# Tuning a minibinder against a MerR family regulator

A tryptophan at the very end of the target chain marks one edge of the binding site, a largely helical surface where leucines and alanines lie among charged side chains. The target is a MerR HTH family regulatory protein from Actinomycetes, and the binder is a 90-residue minibinder.

Target sequence: MGDFYGIAEIADAMGLSRQLVAVWRKRRSHGIPEPDAELASGPIWRRETVEPWIERTRGRLGLAGTRESASRSLRLRTCRRVLRLAALMLEEPQRPRVLNEAADQLRDLIHEVDQSADDVVGALLRELIEPVRDPNVPAELLRVPVIESLPLVTAVARNSPDW

Starting binder sequence: MSKKLKKLLKKLEKLVEELIKELDDPEDREEYAEAFKKLLKFLMKNPDKKEGENVFAVIFFGTEYMAENSKNKKKAEKLLDEVVEEYAKQ

Predicted structure:
Amino acid sequence: MGDFYGIAEIADAMGLSRQLVAVWRKRRSHGIPEPDAELASGPIWRRETVEPWIERTRGRLGLAGTRESASRSLRLRTCRRVLRLAALMLEEPQRPRVLNEAADQLRDLIHEVDQSADDVVGALLRELIEPVRDPNVPAELLRVPVIESLPLVTAVARNSPDW
Amino acid sequence: MSKKLKKLLKKLEKLVEELIKELDDPEDREEYAEAFKKLLKFLMKNPDKKEGENVFAVIFFGTEYMAENSKNKKKAEKLLDEVVEEYAKQ
């Protein structure tokens, strides 16, 4: 079902306006491929025709690191790992090795979070991973910032209609 | 905390255990279940800690999340309404 692109789909994939992509197509700018067919509704491209060009062109124009909102999977994984870390922080006595492992698991998401769009959800996720960004801070010292960030988990949910 | 709130939180703990059994994803059962049980236990043992508001907010969210597709959805909604009302009196 997602095997075809029109102008709108290309624009969405690149984070550009439809008008800009239409101009690029008309002027054959940036090596945009010829469409595979012309329909009454406009030109269409097969995925294999246009996706390699989308990826190269995004990279060449500094569009890498996509402007798309964080995926449902990334939002859920981030929230799960924050909740796990918080629960471990509140144990008495704490288990330092398990805490460090949980902090590392949350830290593994930093790259993906940093690549997500800088919209409301992306900003929330960035705040959720912020306590673990500095790997030199021992996990045992992160209790205050992690517990203080717990309401942000609910904010992610409230801003996630597909949740 | 009041005796009424403590009783309601114990009811919530039992409900969460039932909701966890209904989760399909093994990671959801392990990660969410472990975290929510510990957070709820913390809230019941430390009712006056200022961290409690932050913990309560996420317990409320987690219960709503687990209940959304549960056979116990109505029971959870009613219990959560009672917990929120009683918590607000603190």

All structures and effects on binding described here are computed rather than measured, so they may be mistaken. Each trial is made from the best design so far and compared with it.

## Trial 1: A35K and V58I

What happens when binder Ala35 in helix 2 becomes lysine and Val58 in helix 3 becomes isoleucine?

Result: The design is predicted to bind worse. Ala35 originally rests against target Leu83, and Val58 against target Leu150 and Val153, but the variant cannot be placed reliably. Either added charge or added bulk could disturb these nonpolar contacts.

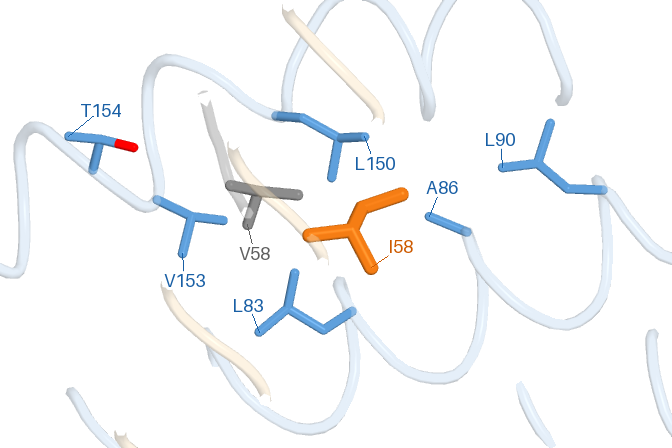
V58I near target Leu150 and Val153, with the old side chain gray, the new one orange and target residues blue. Dashes in these pictures mark polar contacts in a single prediction; a bond that most other predictions lack is treated as absent in the text.

## Trial 2: N54I

How does isoleucine fare in place of Asn54, in the binder's helix 3?

Result: Computed binding goes down. Asn54 lies against target Ile147, and no dependable arrangement emerges for its replacement. The polar amide may matter even beside a hydrophobic neighbor.

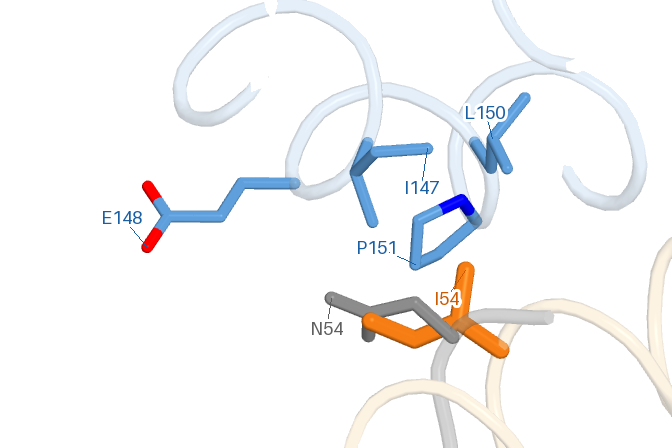
N54I beside target Ile147, Leu150 and Pro151.

## Trial 3: E51K

What does reversing the charge of binder Glu51, in helix 3, do?

Result: The substitution is expected to reduce affinity. Glu51 forms a salt bridge with target Arg143 and touches target Ile147. The variant's placement is uncertain, but lysine would plausibly turn that attraction into repulsion.

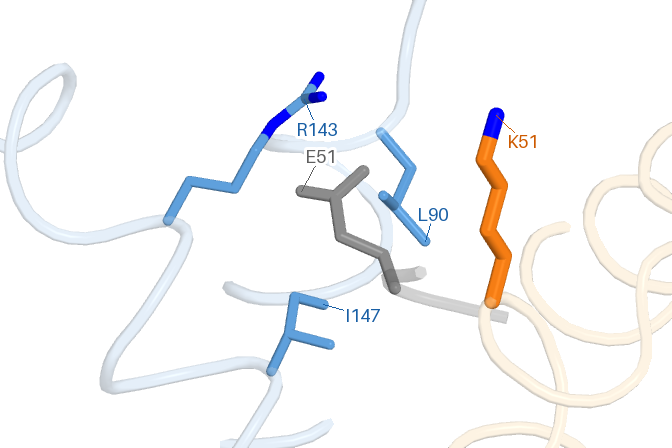
E51K with target Arg143 and Ile147.

## Trial 4: A35I

What if binder Ala35 grows into isoleucine?

Result: The design is predicted to bind far better, and A35I is carried forward. Alanine touches only target Leu83, whereas isoleucine also reaches target Arg84. Nearby, binder Glu31 gains a salt bridge to target Arg80, while binder Tyr32 leaves Leu83. The branched hydrocarbon probably fills space that alanine leaves open, using the nonpolar stem of the arginine as a packing surface.

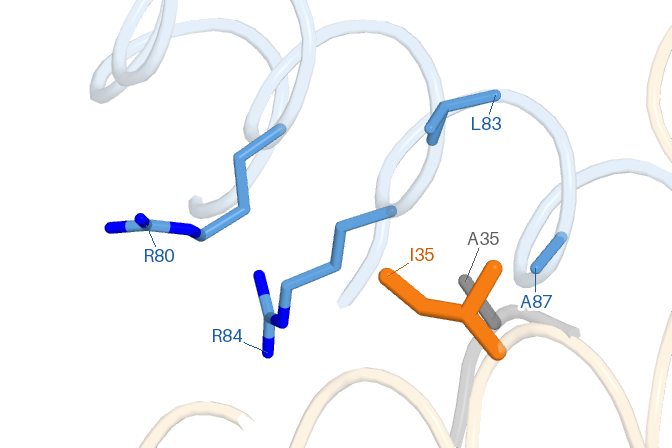
A35I among target Arg80, Leu83, Arg84 and Ala87.

## Trial 5: K38H and E51Q

How does the binder respond to histidine for Lys38, in helix 2, and glutamine for Glu51?

Result: Computed binding goes down sharply. Before the change, Lys38 touches target Ala87 and pairs with target Glu91, while Glu51 pairs with target Arg143. No trustworthy complex is found afterward. Giving up both charge pairs is a likely cost, though the two effects cannot be separated.

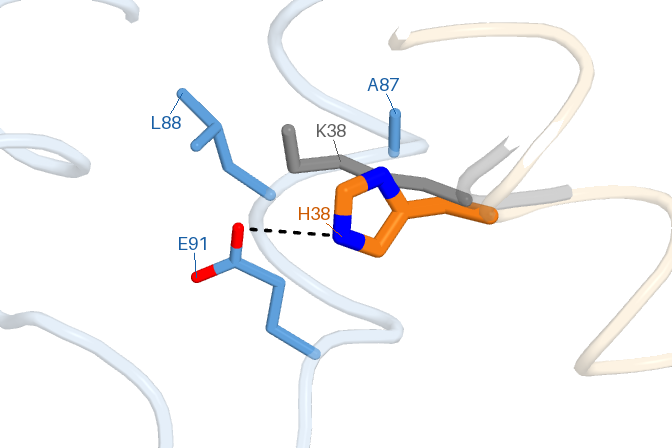
K38H near target Ala87, Leu88 and Glu91.

## Trial 6: I35F and K38L

What comes of putting phenylalanine at binder position 35 and leucine at 38?

Result: This pair is far inferior by the score. It replaces the isoleucine resting on target Leu83 and Arg84 and removes the charge that pairs with target Glu91. The new contacts are unresolved. A rigid ring may be too bulky at 35, but the leucine could also contribute.

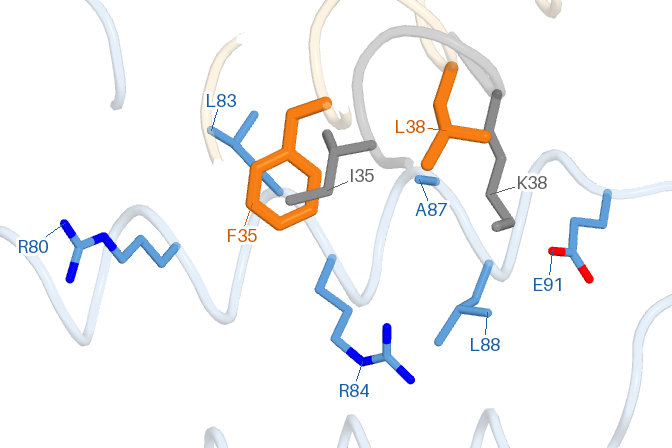
I35F and K38L with target Leu83, Arg84, Ala87 and Glu91.

## Trial 7: K50H

Does it matter if binder Lys50, in helix 3, becomes histidine?

Result: The variant is predicted to bind worse. Lys50 has no lasting partner on the target, while histidine makes a hydrogen bond to target Lys26. Elsewhere, binder Tyr65 loses its hydrogen bond to the backbone of target Trp163, a loss that may outweigh the gain.

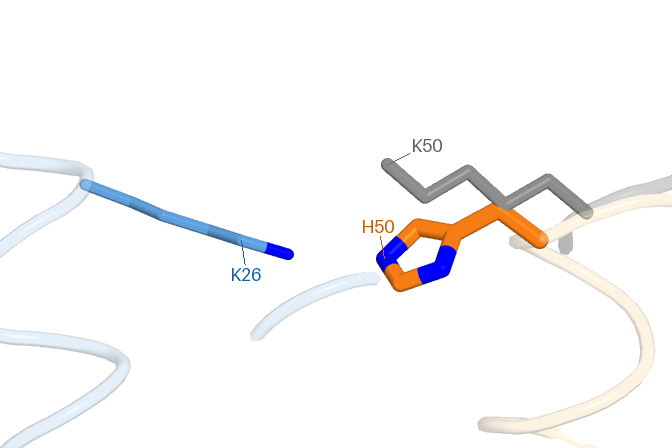
K50H beside target Lys26.

## Trial 8: E51Q and N54H

What follows when the binder's helix 3 takes glutamine at 51 and histidine at 54?

Result: Affinity is expected to fall greatly. Gln51 keeps a hydrogen bond to target Arg143, but the salt bridge is gone. His54 touches target Ile147 and Glu148, without the hydrogen bond that Asn54 makes to the Ile147 backbone. Packing shifts elsewhere too, with both gains and losses. Weaker polar anchoring is a reasonable explanation, though neither substitution is isolated.

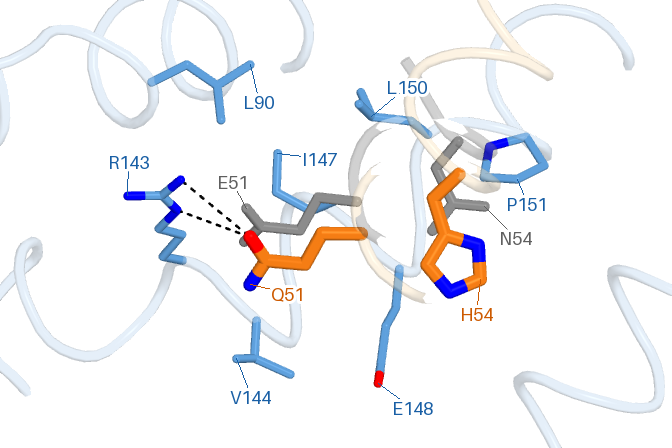
E51Q and N54H near target Arg143, Ile147 and Glu148.

## Trial 9: D28E and E31H

In the binder's helix 2, what is the effect of lengthening Asp28 to glutamate and changing Glu31 to histidine?

Result: Computed binding goes down steeply. Position 28 keeps its salt bridge to target Arg80, but His31 gives up that partner and lies against target Arg84. Binder Tyr32 gains a hydrogen bond to Arg80, while binder Asn54 loses its bond to the target backbone. This arginine-rich patch may favor having both acids.

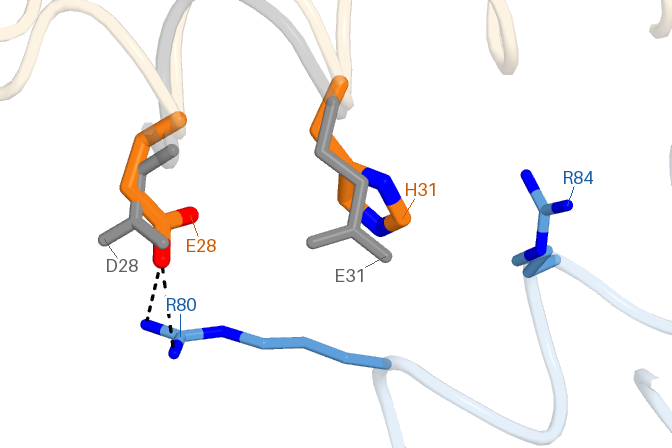
D28E and E31H with target Arg80 and Arg84.

## Trial 10: L39V

What if binder Leu39, in helix 2, is shortened to valine?

Result: The design is predicted to bind far worse. Leucine reaches target Ala87, whereas the valine variant has no well-defined position on the target. Valine's shorter reach and lower preference for helices could both play a part.

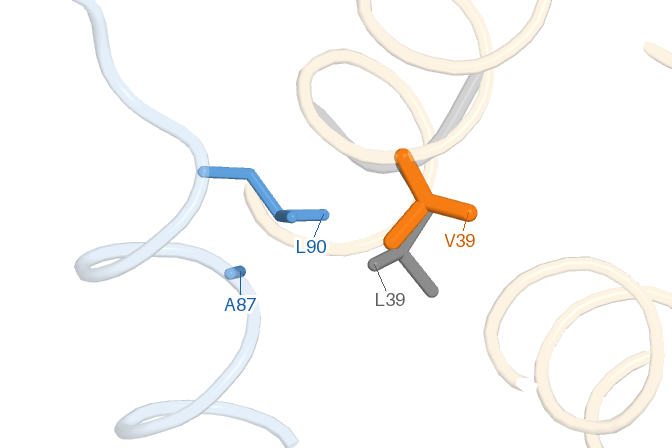
L39V near target Ala87 and Leu90.

## Trial 11: K38I and L39F

How do isoleucine for binder Lys38 and phenylalanine for Leu39 fare together?

Result: Computed binding goes up, and both substitutions join A35I in the best design so far. Ile38 lies against target Ala87, Leu90 and Glu91. It forfeits lysine's salt bridge to Glu91 but also removes a positive charge near target Arg95. Phe39 spreads across target Leu83, Ala86, Ala87 and Leu90, where leucine meets only Ala87, and binder Glu34 gains a salt bridge to Arg95.

The target's small alanines probably leave room for larger hydrophobic partners, though the credit belongs to the pair.

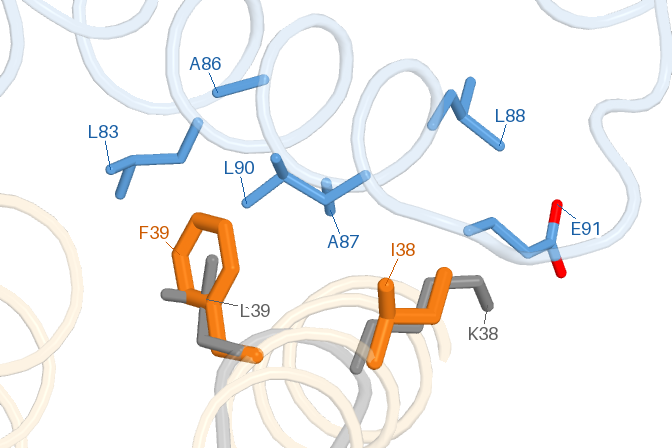
K38I and L39F with target Leu83, Ala86, Ala87, Leu90 and Glu91.

## Trial 12: I38W and V55F

What happens with tryptophan at binder position 38 and phenylalanine for Val55, in helix 3?

Result: By the score, the variant is far inferior. Ile38 sits against target Ala87, Leu90 and Glu91, while Val55 only grazes target Leu90 and Leu150. The model cannot settle on a complex with the two rings, and either might crowd the interface.

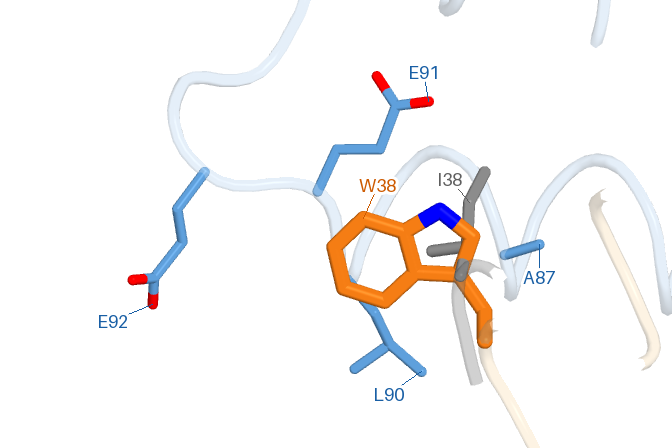
I38W beside target Ala87, Leu90, Glu91 and Glu92.

## Trial 13: F61Q

How does polar glutamine compare with Phe61 in the binder's helix 3?

Result: Predicted binding is about the same, so Phe61 stays. The ring touches target Thr154 and Ala157, while glutamine keeps only Thr154. Among other shifts, binder Glu64 gains a salt bridge to target Arg158, which may offset the lost packing.

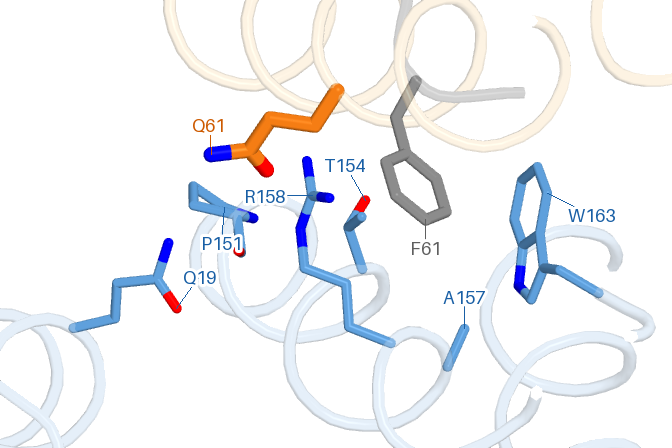
F61Q near target Thr154, Ala157 and Arg158.

## Trial 14: I35R

What does arginine do in place of binder Ile35?

Result: It is expected to reduce affinity greatly. In the best design so far, Ile35 contacts target Leu83, Arg84 and Ala87, and arginine retains only Leu83. Binder Glu31 and Tyr32 also lose their packing against target Arg80. A positive charge seems poorly suited between the target's arginines, which fits the earlier trial containing A35K.

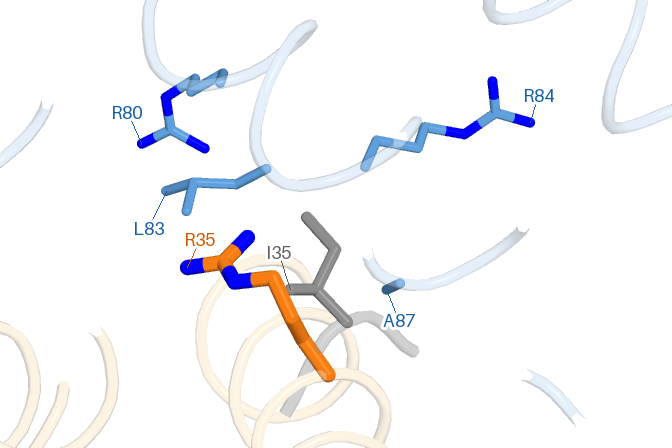
I35R among target Arg80, Leu83, Arg84 and Ala87.

## Trial 15: E34A and F39Y

What if the binder's helix 2 carries alanine for Glu34 and tyrosine for Phe39?

Result: Computed binding hardly moves, and neither substitution is kept. Ala34 loses the salt bridges to target Arg84 and Arg95. Tyr39 preserves the ring's contacts and adds a hydrogen bond to the backbone of target Leu83. The effects may cancel, or both may be small.

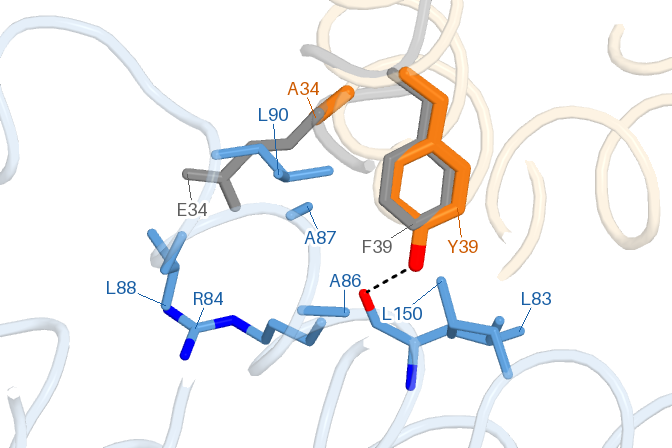
E34A and F39Y with target Leu83, Arg84, Ala87 and Leu90.

## Trial 16: Y32L

Does exchanging binder Tyr32, in helix 2, for leucine make a difference?

Result: The two designs are about level by the score, and Tyr32 remains. Tyrosine leans on target Arg80, while leucine finds no persistent partner. That contact apparently contributes little.

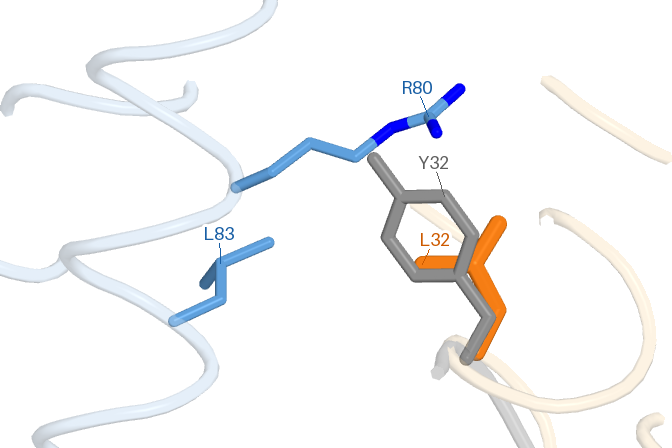
Y32L near target Arg80 and Leu83.

## Trial 17: I38Y and E51K

How does the binder fare with tyrosine at 38 and lysine at 51?

Result: It is predicted to bind far worse. The substitutions replace Ile38, which touches target Ala87, Leu90 and Glu91, and the acid paired with target Arg143. The resulting complex is too uncertain to interpret. E51K is already unfavorable alone in an earlier design, so the ring cannot be assigned all the blame.

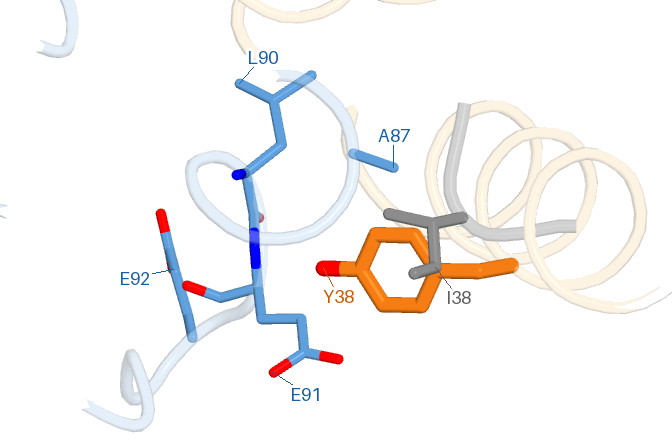
I38Y beside target Ala87, Leu90 and Glu91.

## Trial 18: F42Y

What does adding a hydroxyl to binder Phe42, in helix 2, change?

Result: Expected affinity is essentially unchanged, and Phe42 is retained. Both rings rest on target Leu90, and the hydroxyl picks up no new target contact.

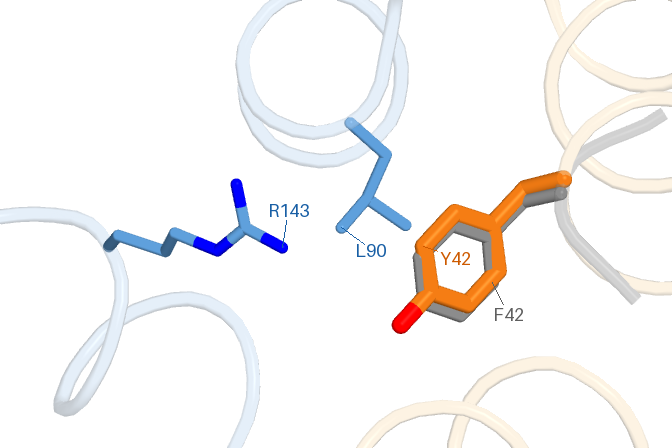
F42Y with target Leu90 and Arg143.

## The design with A35I, K38I and L39F

The best design overall comes from trial 11 and is predicted to bind far better than the starting binder.

Final sequence: MSKKLKKLLKKLEKLVEELIKELDDPEDREEYAEIFKIFLKFLMKNPDKKEGENVFAVIFFGTEYMAENSKNKKKAEKLLDEVVEEYAKQ

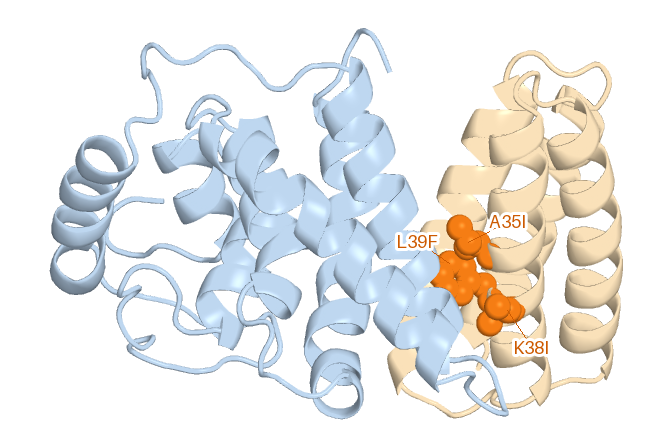
The whole final complex, with the target pale blue, the binder pale orange and the side chains of A35I, K38I and L39F as orange spheres.

## What does this target want from a binder?

The predictions favor a hydrophobic face on binder helix 2 that covers target Leu83, Ala86, Ala87 and Leu90. Isoleucine at binder position 35 has the clearest support, and Ile38 with Phe39 is favored as a pair. Either phenylalanine or tyrosine serves at 42, and tyrosine appears tolerated at 39, although it is tried only alongside E34A.

Around that face, the predictions favor acids opposite arginines: binder Asp28 and Glu31 for target Arg80, and binder Glu51 for target Arg143. Binder Asn54 supplies a hydrogen bond to the target backbone, while binder Val58 and Tyr65 extend the interface to target Leu150 and Trp163, respectively. Binder positions 32 and 61 look more forgiving.

The predictions argue against a positive charge at binder position 35 or 51, valine at 39, histidine at 50 and isoleucine at 54. Large rings at 35, 38 or 55 and loss of the acid at 31 also look unfavorable, though that evidence comes only from paired substitutions.